# Editing an antibody Fv against a DtxR-family repressor

The starting design was an antibody Fv that sat against two helices and a neighboring loop of an iron (metal) dependent repressor of the DtxR family, from Eubacteriales. All structures and binding effects described here were computed, and none has been tested by experiment.

Target sequence: MHSNESAEDYLEAILVLGTKLPVVRSVDVSNELGYKKSSVSIAMKNLREKKYITMTDAGYIYLTEEGKKIAESVYERHQFFTNILQELGVSKEIASKDACRIEHVISQESFEAIKNHFKK

Starting design: VH: QVQLVQSGAEVKKPGASVKVSCKASGYSFTLYWMGWFRQAPGQGLEWIGDIHLYFDDINYNEIFKGKATMTADTSTNTAYMELSSLRSEDTAVYYCSRLGNNGQPEYWGQGTLVTVSS VL: DIQMTQRPDSLSASVGDRVTMSCKSSQSLYNSDYNINFLTWYQQKPGQPPKLLIYWASNRASGVPDRFSGSGSGTDFTFTISSLQPEDIATYYCQNTLNNRFTFGQGTKVEIK

Folding the sequences together gives this model.
């Protein structure tokens, strides 16, 4: 559970930081997630091996197409659950925190079923 | 297939307000900055402000603070920019733009002409 | 805010000519943390929104022909069309994007003789 959550957290962070910063570096990911630099360094090596990211000689991180698909899926789940919980009367702070917990543990089948239920 | 479709042209009198809409499609609406710009006839571009809904981050050009208001509706993927206390020098084409991964205005709406005349 | 000054205001050239224009900023656009100059070049044709050509001073955007190039650093930047084509008639703008503040130059209008 923890290793999957960590990989998805890193990929989502890289995706979102990439829309805010000119380039994304390991230090930016460390700052965003609040993780130690050594942990981030190990995670970046793992994500490169799985071909979810590339890194330039300058240390710039880019998502591959595969990595981007994973990151966008996690992002979609986060936004969906945050919105739904707020519609049900949960505060934004609690809704976002709980959405982060739900987005990593739910199967794609369950997510699609819930999403379809709330379309109307 | 990123698309930004803006509301139609407006003719306003001085002192009125205008609200320009920008409906986004083809991408995750809250993930990217949405910027607003204007261009007076025969002149260059002027930045009004930008908004990032994921980070809840809003920036205004100092000239437009108190005059422009940017909002968004995530249920319809629509951004709005309202300009108040209109004067003749506010006559311009107003653009929304989604900023790219490099922080640059990358995709632009078709523009909305706002004409302010008595 | 960072002021952007373009020169010349307008120019005329023949098809095939090398066209050069400059953009000067009131402050350095260089960020040493990223080793990037935050300077962007746009093309705008009448009745159309701007089109991104060059970002970070020298990087061509996807689909932009090789004849367009940018160079320079700090406060002094140059945009070049190596061989002017009829479809390049437009106004060209430089833009500062440092610190999420966007200021544009006044533009350089390019015409065919």
């Amino acid at each position: 559970m923890h290793s999957n959550e960590s990989a998805e957290d890193y990929l989502e962070a890289i995706l979102v930081l990439g829309t805010k910063l000119p380039v994304v570096r390991s230090v930016d990911v460390s700052n965003e997630l609040g993780y130690k630099k050594s942990s981030v360094s190990i995670a970046m090596k793992n994500l490169r091996e799985k071909k979810y990211i590339t890194m330039t000689d300058a240390g710039y991180i880019y998502l591959t197409e595969e990595g981007k698909k994973i990151a966008e899926s996690v992002y979609e789940r986060h936004q969906f659950f945050t919105n739904i919980l707020q519609e049900l009367g949960v505060s934004k702070e609690i809704a976002s925190k709980d959405a982060c917990r739900i987005e990593h543990v739910i199967s794609q089948e369950s997510f699609e079923a819930i999403k379809n239920h709330f379309k109307k | 297939q990123v698309q930004l479709v803006q509301s139609g042209a407006e003719v306003k009198k001085p002192g009125a307000s205008v609200k320009v809409s920008c409906k986004a499609s083809g991408y995750s609406f809250t993930l990217y900055w949405m910027g607003w710009f204007r261009q007076a006839p025969g002149q260059g571009l002027e930045w009004i402000g930008d908004i990032h809904l994921y980070f809840d981050d809003i920036n205004y050009n100092e000239i437009f603070k108190g005059k422009a208001t940017m909002t968004a509706d995530t249920s319809t993927n629509t951004a709005y920019m309202e300009l108040s206390s209109l004067r003749s020098e506010d006559t311009a084409v107003y653009y929304c733009s989604r900023l790219g991964n490099n922080g640059q205005p990358e995709y632009w709406g078709q523009g909305t002409l706002v004409t302010v005349s008595s | 805010d960072i002021q952007m000054t373009q020169r010349p205001d307008s120019l005329s050239a023949s098809v095939g000519d090398r066209v050069t224009m400059s953009c000067k900023s009131s402050q350095s656009l260089y960020n040493s943390d990223y080793n990037i100059n935050f300077l962007t070049w746009y093309q705008q044709k009448p009745g159309q929104p701007p089109k991104l050509l060059i970002y970070w001073a020298s990087n061509r955007a996807s689909g932009v022909p090789d004849r367009f190039s940018g160079s320079g650093s700090g406060t002094d930047f140059t945009f070049t069309i190596s061989s002017l084509q009829p479809e390049d008639i437009a106004t060209y703008y430089c833009q500062n994007t440092l610190n999420n503040r966007f200021t544009f130059g006044q533009g350089t209008k390019v015409e065919i003789k």

H: and L: mark the antibody's heavy and light chains, each numbered sequentially, and unprefixed residues belong to the target. CDR-H1 and CDR-H2 covered a helical patch around Val16, Thr19 and Tyr75, while light-chain aromatics gathered around Pro22 in the loop. Each mutant was built on, and compared with, the best design so far, called the incumbent.

## 1. H:Phe55→Asp + L:Tyr34→Glu

This mutant was disfavored by the calculation and could not be placed reliably on the target. H:Phe55 in CDR-H2 had packed against Val16 and Lys20, and L:Tyr34 in CDR-L1 against Pro22, Val23 and Arg25. Carboxylates probably replaced this packing poorly despite the basic residues nearby, though neither edit could be blamed individually.

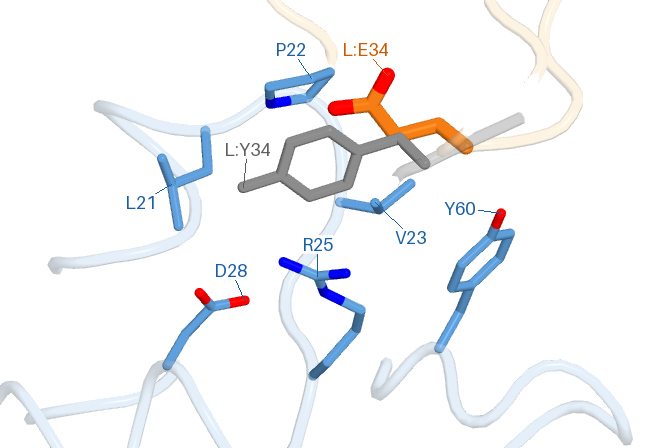
L:Tyr34→Glu is shown near Pro22, Val23 and Arg25, with the old side chain gray, the new one orange and target residues blue. Here and below, any dashes link polar atoms that lie close in one sampled model; only those that persist from model to model count as bonds in the text.

## 2. H:Leu31→Pro

Predicted binding was reduced, and no dependable pose emerged. H:Leu31 in CDR-H1 had nestled among Leu15, Val16, Thr19 and Tyr75, with backbone hydrogen bonds to the last two. Proline has less reach, lacks an amide hydrogen and constrains the loop, so it may have disturbed both kinds of contact.

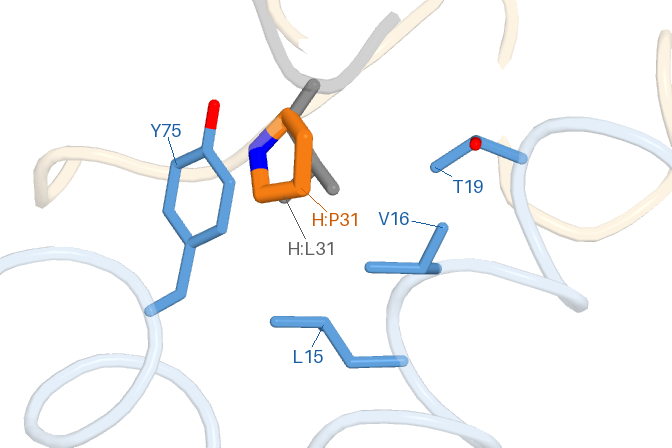
H:Leu31→Pro is shown with Leu15, Val16, Thr19 and Tyr75.

## 3. H:Leu31→Met + H:Tyr32→Leu

The pair was expected to reduce affinity, and its position on the target was uncertain. Flexible methionine replaced the branched leucine, while its CDR-H1 neighbor lost the ring that had rested on Thr19. Both stayed hydrophobic, suggesting that shape also mattered for at least one of them.

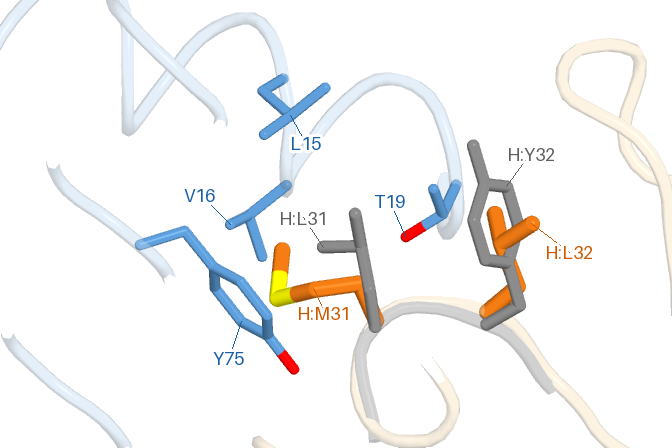
H:Leu31→Met + H:Tyr32→Leu is overlaid on the earlier pose, beside Leu15, Val16, Thr19 and Tyr75.

## 4. H:Tyr54→Ile

The calculation disfavored this edit and gave no convincing binding mode. H:Tyr54 in CDR-H2 had touched both Val16 and Tyr75. The shorter, branched isoleucine was probably unable to span the two helices as the flat ring did.

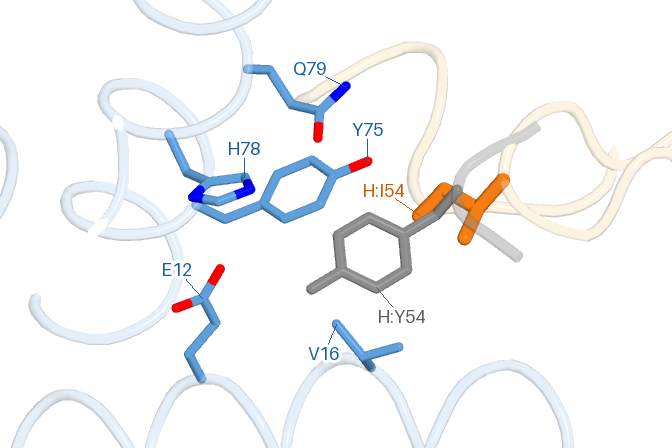
H:Tyr54→Ile is shown with Val16, Tyr75 and surrounding target residues.

## 5. L:Phe38→Tyr

Predicted binding was essentially unchanged. Both rings packed against Pro22 from CDR-L1, and the added hydroxyl found no partner on the target. The incumbent kept its phenylalanine.

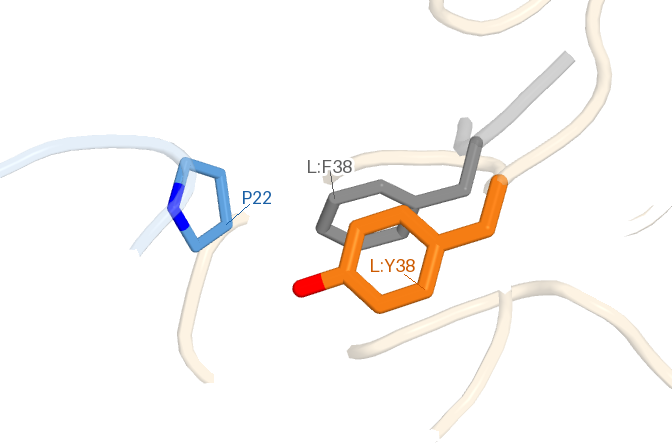
L:Phe38→Tyr is shown beside Pro22.

## 6. L:Phe38→Ile

Isoleucine was expected to reduce affinity, and the complex could not be modeled with confidence. Aromatic faces stack well on proline rings. Since tyrosine had been tolerated here, the likely requirement opposite Pro22 was a ring, beyond hydrophobicity alone.

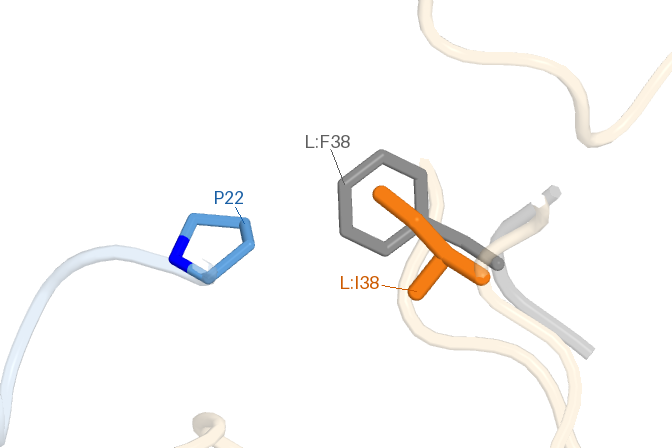
L:Phe38→Ile is shown beside Pro22.

## 7. H:Ser28→Asn

This edit was favored by the calculation and became the incumbent. Both serine and asparagine packed against Tyr75 from CDR-H1. The larger, planar amide may have covered the ring better, although no new interaction accounted for the gain.

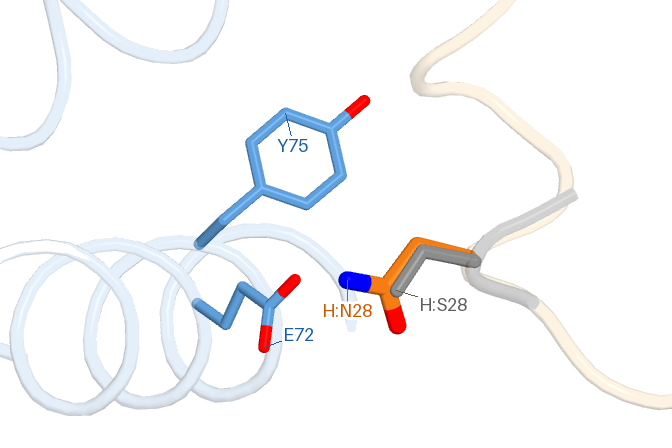
H:Ser28→Asn is shown near Glu72 and Tyr75.

## 8. H:Tyr32→Lys

Predicted binding was reduced. Lysine still touched Thr19, and elsewhere H:Trp33 gained packing on Lys20 and H:Phe55 on Leu17. These additions apparently did not compensate for exchanging a broad, rigid ring for a flexible, charged chain.

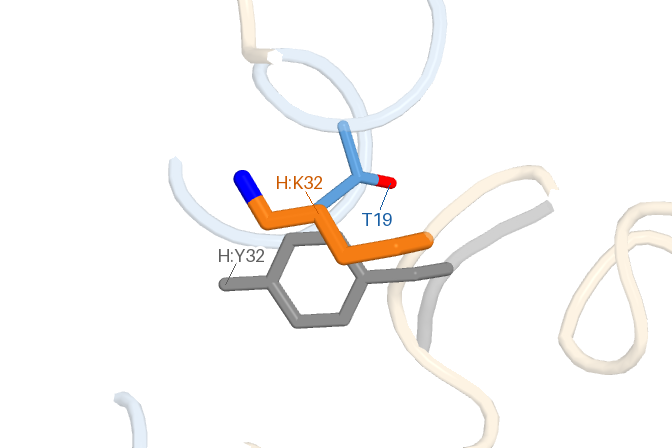
H:Tyr32→Lys is shown beside Thr19.

## 9. H:Asp57→Glu + H:Ile58→Thr

Predicted binding improved, and both CDR-H2 edits were carried forward. H:Asp57 had formed a salt bridge with Lys20 in the incumbent, and glutamate preserved it, perhaps with easier geometry. Neither isoleucine nor the more polar threonine held a lasting target contact at H:58. The contributions of the two edits could not be separated.

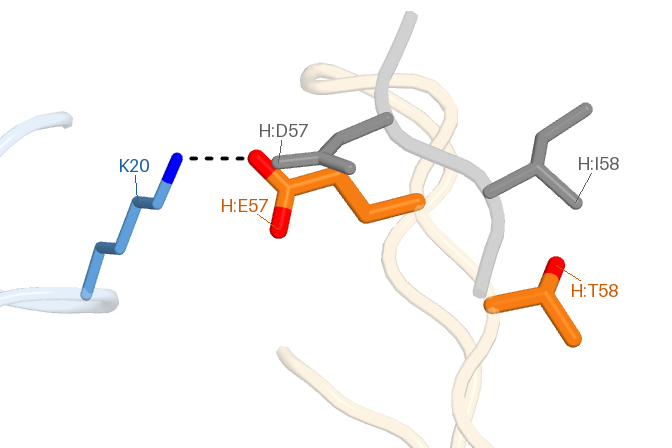
H:Asp57→Glu + H:Ile58→Thr is shown with Lys20.

## 10. H:Trp33→Tyr

Tyrosine was expected to enhance affinity and joined the incumbent. H:Trp33 in CDR-H1 had originally hydrogen-bonded to the Thr19 backbone, but by this stage it only grazed Thr19 and Lys20. The smaller ring packed against Lys20, plausibly fitting better along the lysine's hydrocarbon stem.

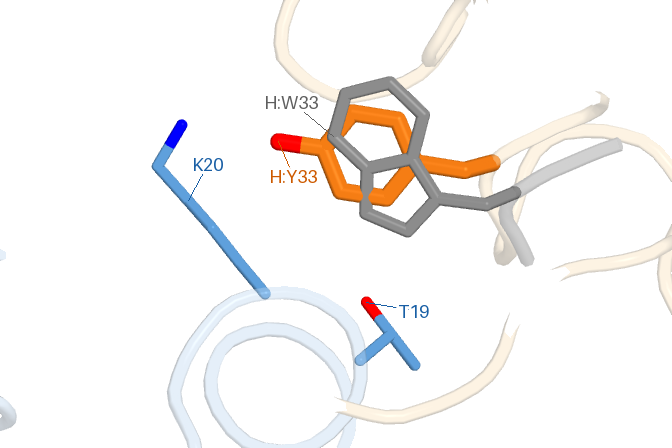
H:Trp33→Tyr is shown with Thr19 and Lys20.

## 11. H:Thr30→Lys + L:Tyr34→Phe

The calculation strongly disfavored this combination. In CDR-H1, the hydrogen bond from H:Thr30 to Tyr75 gave way to one from lysine to Gln79. Phenylalanine at L:34 retained the packing on Pro22 and Val23 and the backbone hydrogen bond with Tyr60, while L:Asp33 gained a backbone hydrogen bond with Arg25. Losing the Tyr75 bond may have been costly, but an effect of the missing L:Tyr34 hydroxyl could not be excluded.

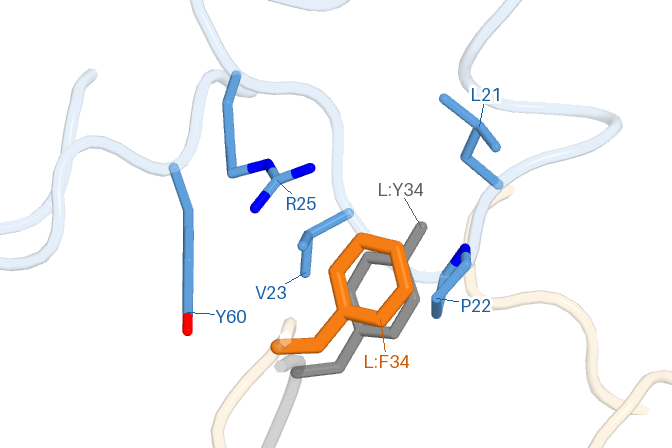
L:Tyr34→Phe is shown with Pro22, Val23, Arg25 and Tyr60.

## 12. H:Asp56→Phe + H:Gly100→Gln

Together these edits reduced predicted binding. H:Asp56 in CDR-H2 no longer held its initial salt bridge with Lys92, and phenylalanine packed against that lysine. In CDR-H3, H:Gly100 had brushed Thr19, whereas glutamine made no persistent contact. An exposed ring or the loss of glycine's flexibility could have been responsible.

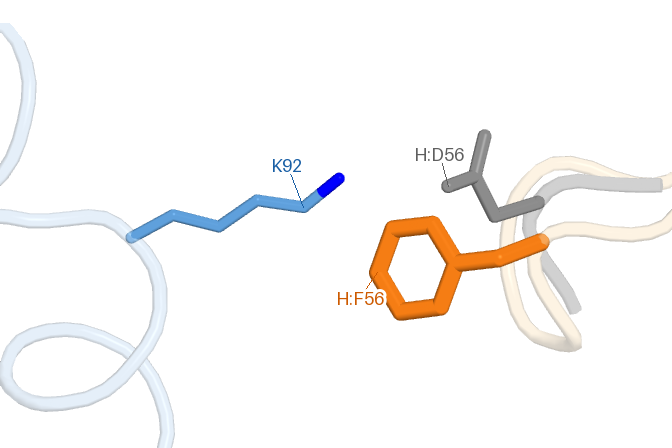
H:Asp56→Phe is shown beside Lys92.

## 13. H:Tyr32→Leu

On its own, this edit sharply reduced predicted binding. Leucine still packed against Thr19, so the contacts did not explain the size of the loss. With uncharged leucine and charged lysine both disfavored, the tyrosine ring itself seemed important, possibly in supporting CDR-H1.

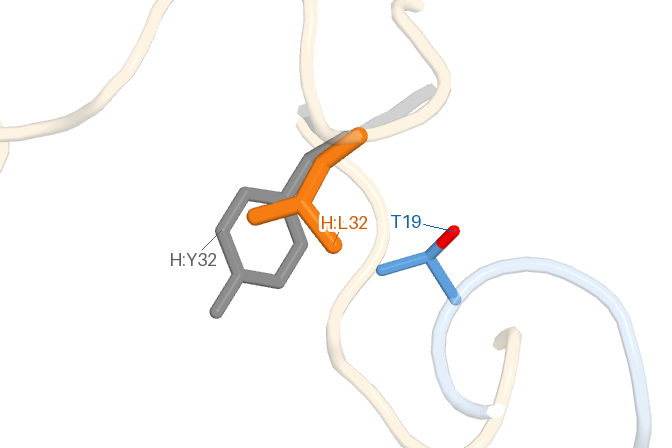
H:Tyr32→Leu is shown beside Thr19.

## 14. H:Asp56→Glu

The calculation found little difference, and the incumbent kept aspartate. The longer glutamate reached Lys92 and formed a salt bridge that aspartate had lacked. An exposed ion pair often barely repays the cost of shedding water and ordering side chains, which may have been the case here.

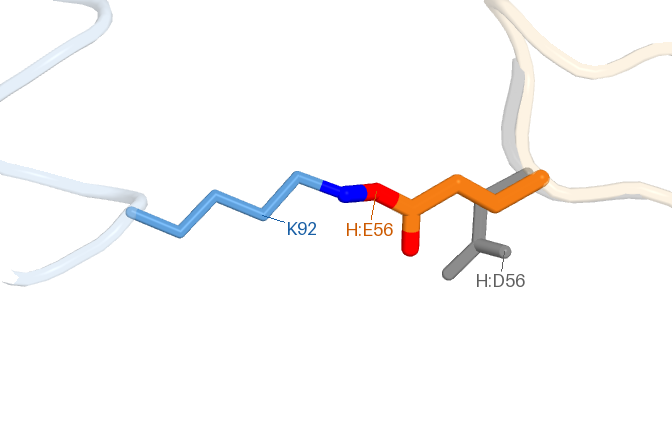
H:Asp56→Glu is shown beside Lys92.

## 15. L:Tyr34→Arg

Arginine was disfavored by the calculation. It kept the contacts with Pro22, Val23 and Tyr60, and added a hydrogen bond to the Val23 backbone and a salt bridge with Asp28. L:Ile36 also came to touch Pro22. However, the new positive charge lay close to Arg25, and repulsion or loss of the ring may have outweighed the additions.

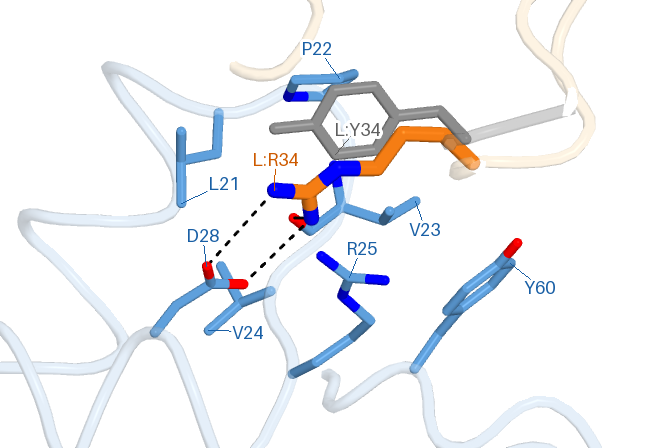
L:Tyr34→Arg is shown with Pro22, Val23, Arg25, Asp28 and Tyr60.

## 16. H:Phe55→Met

Methionine was expected to reduce affinity greatly. It packed against Val16 and Lys20 just as phenylalanine had, so the contacts alone offered no explanation. A rigid ring probably covered this surface more fully, consistent with the earlier loss when aspartate replaced it in a paired edit.

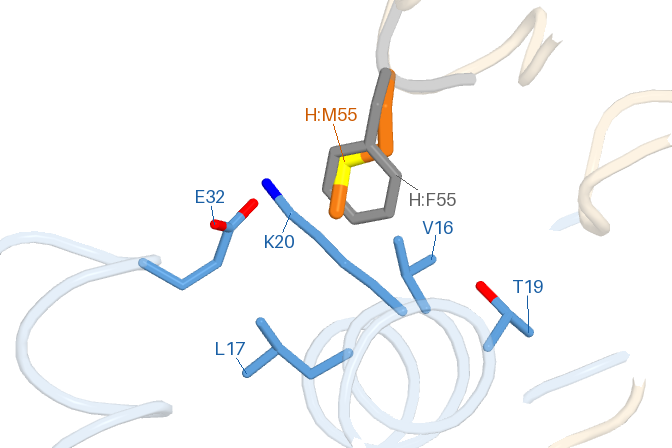
H:Phe55→Met is shown with Val16, Lys20 and neighboring target residues.

## What the predictions favor

The best design was mutant 10, carrying H:Ser28→Asn + H:Trp33→Tyr + H:Asp57→Glu + H:Ile58→Thr. Its predicted binding was much better than that of the starting design, and its interface was modeled with moderate confidence.

Final design: VH: QVQLVQSGAEVKKPGASVKVSCKASGYNFTLYYMGWFRQAPGQGLEWIGDIHLYFDETNYNEIFKGKATMTADTSTNTAYMELSSLRSEDTAVYYCSRLGNNGQPEYWGQGTLVTVSS VL: DIQMTQRPDSLSASVGDRVTMSCKSSQSLYNSDYNINFLTWYQQKPGQPPKLLIYWASNRASGVPDRFSGSGSGTDFTFTISSLQPEDIATYYCQNTLNNRFTFGQGTKVEIK

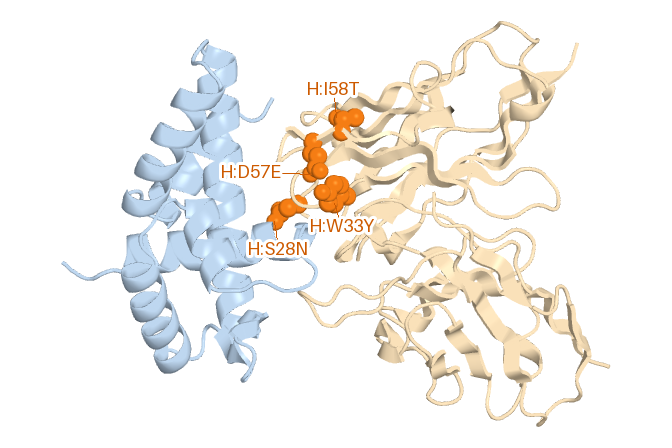
The final complex is shown with the target pale blue, the binder pale orange and side chains that differ from the start as orange spheres.

On the helical patch, the predictions favored leucine at H:31 and aromatic rings at H:32, H:54 and H:55 to cover Val16, Thr19 and Tyr75. Small polar side chains bordered this core, with H:Asn28 against Tyr75, H:Thr30 hydrogen-bonded to it, and the unedited H:His52 bonded to Thr19. Lys20 was best served by tyrosine at H:33 and a carboxylate at H:57, where glutamate was favored together with H:Thr58. The Pro22 loop suited aromatics: tyrosine at L:34, phenylalanine or tyrosine at L:38, and the unedited L:Trp56.

The changes to avoid were proline at H:31, a positive charge beside Arg25, and aliphatic or charged replacements for the interface rings. New salt bridges alone did not improve predicted binding, and the favored edits were conservative ones that preserved the aromatic packing.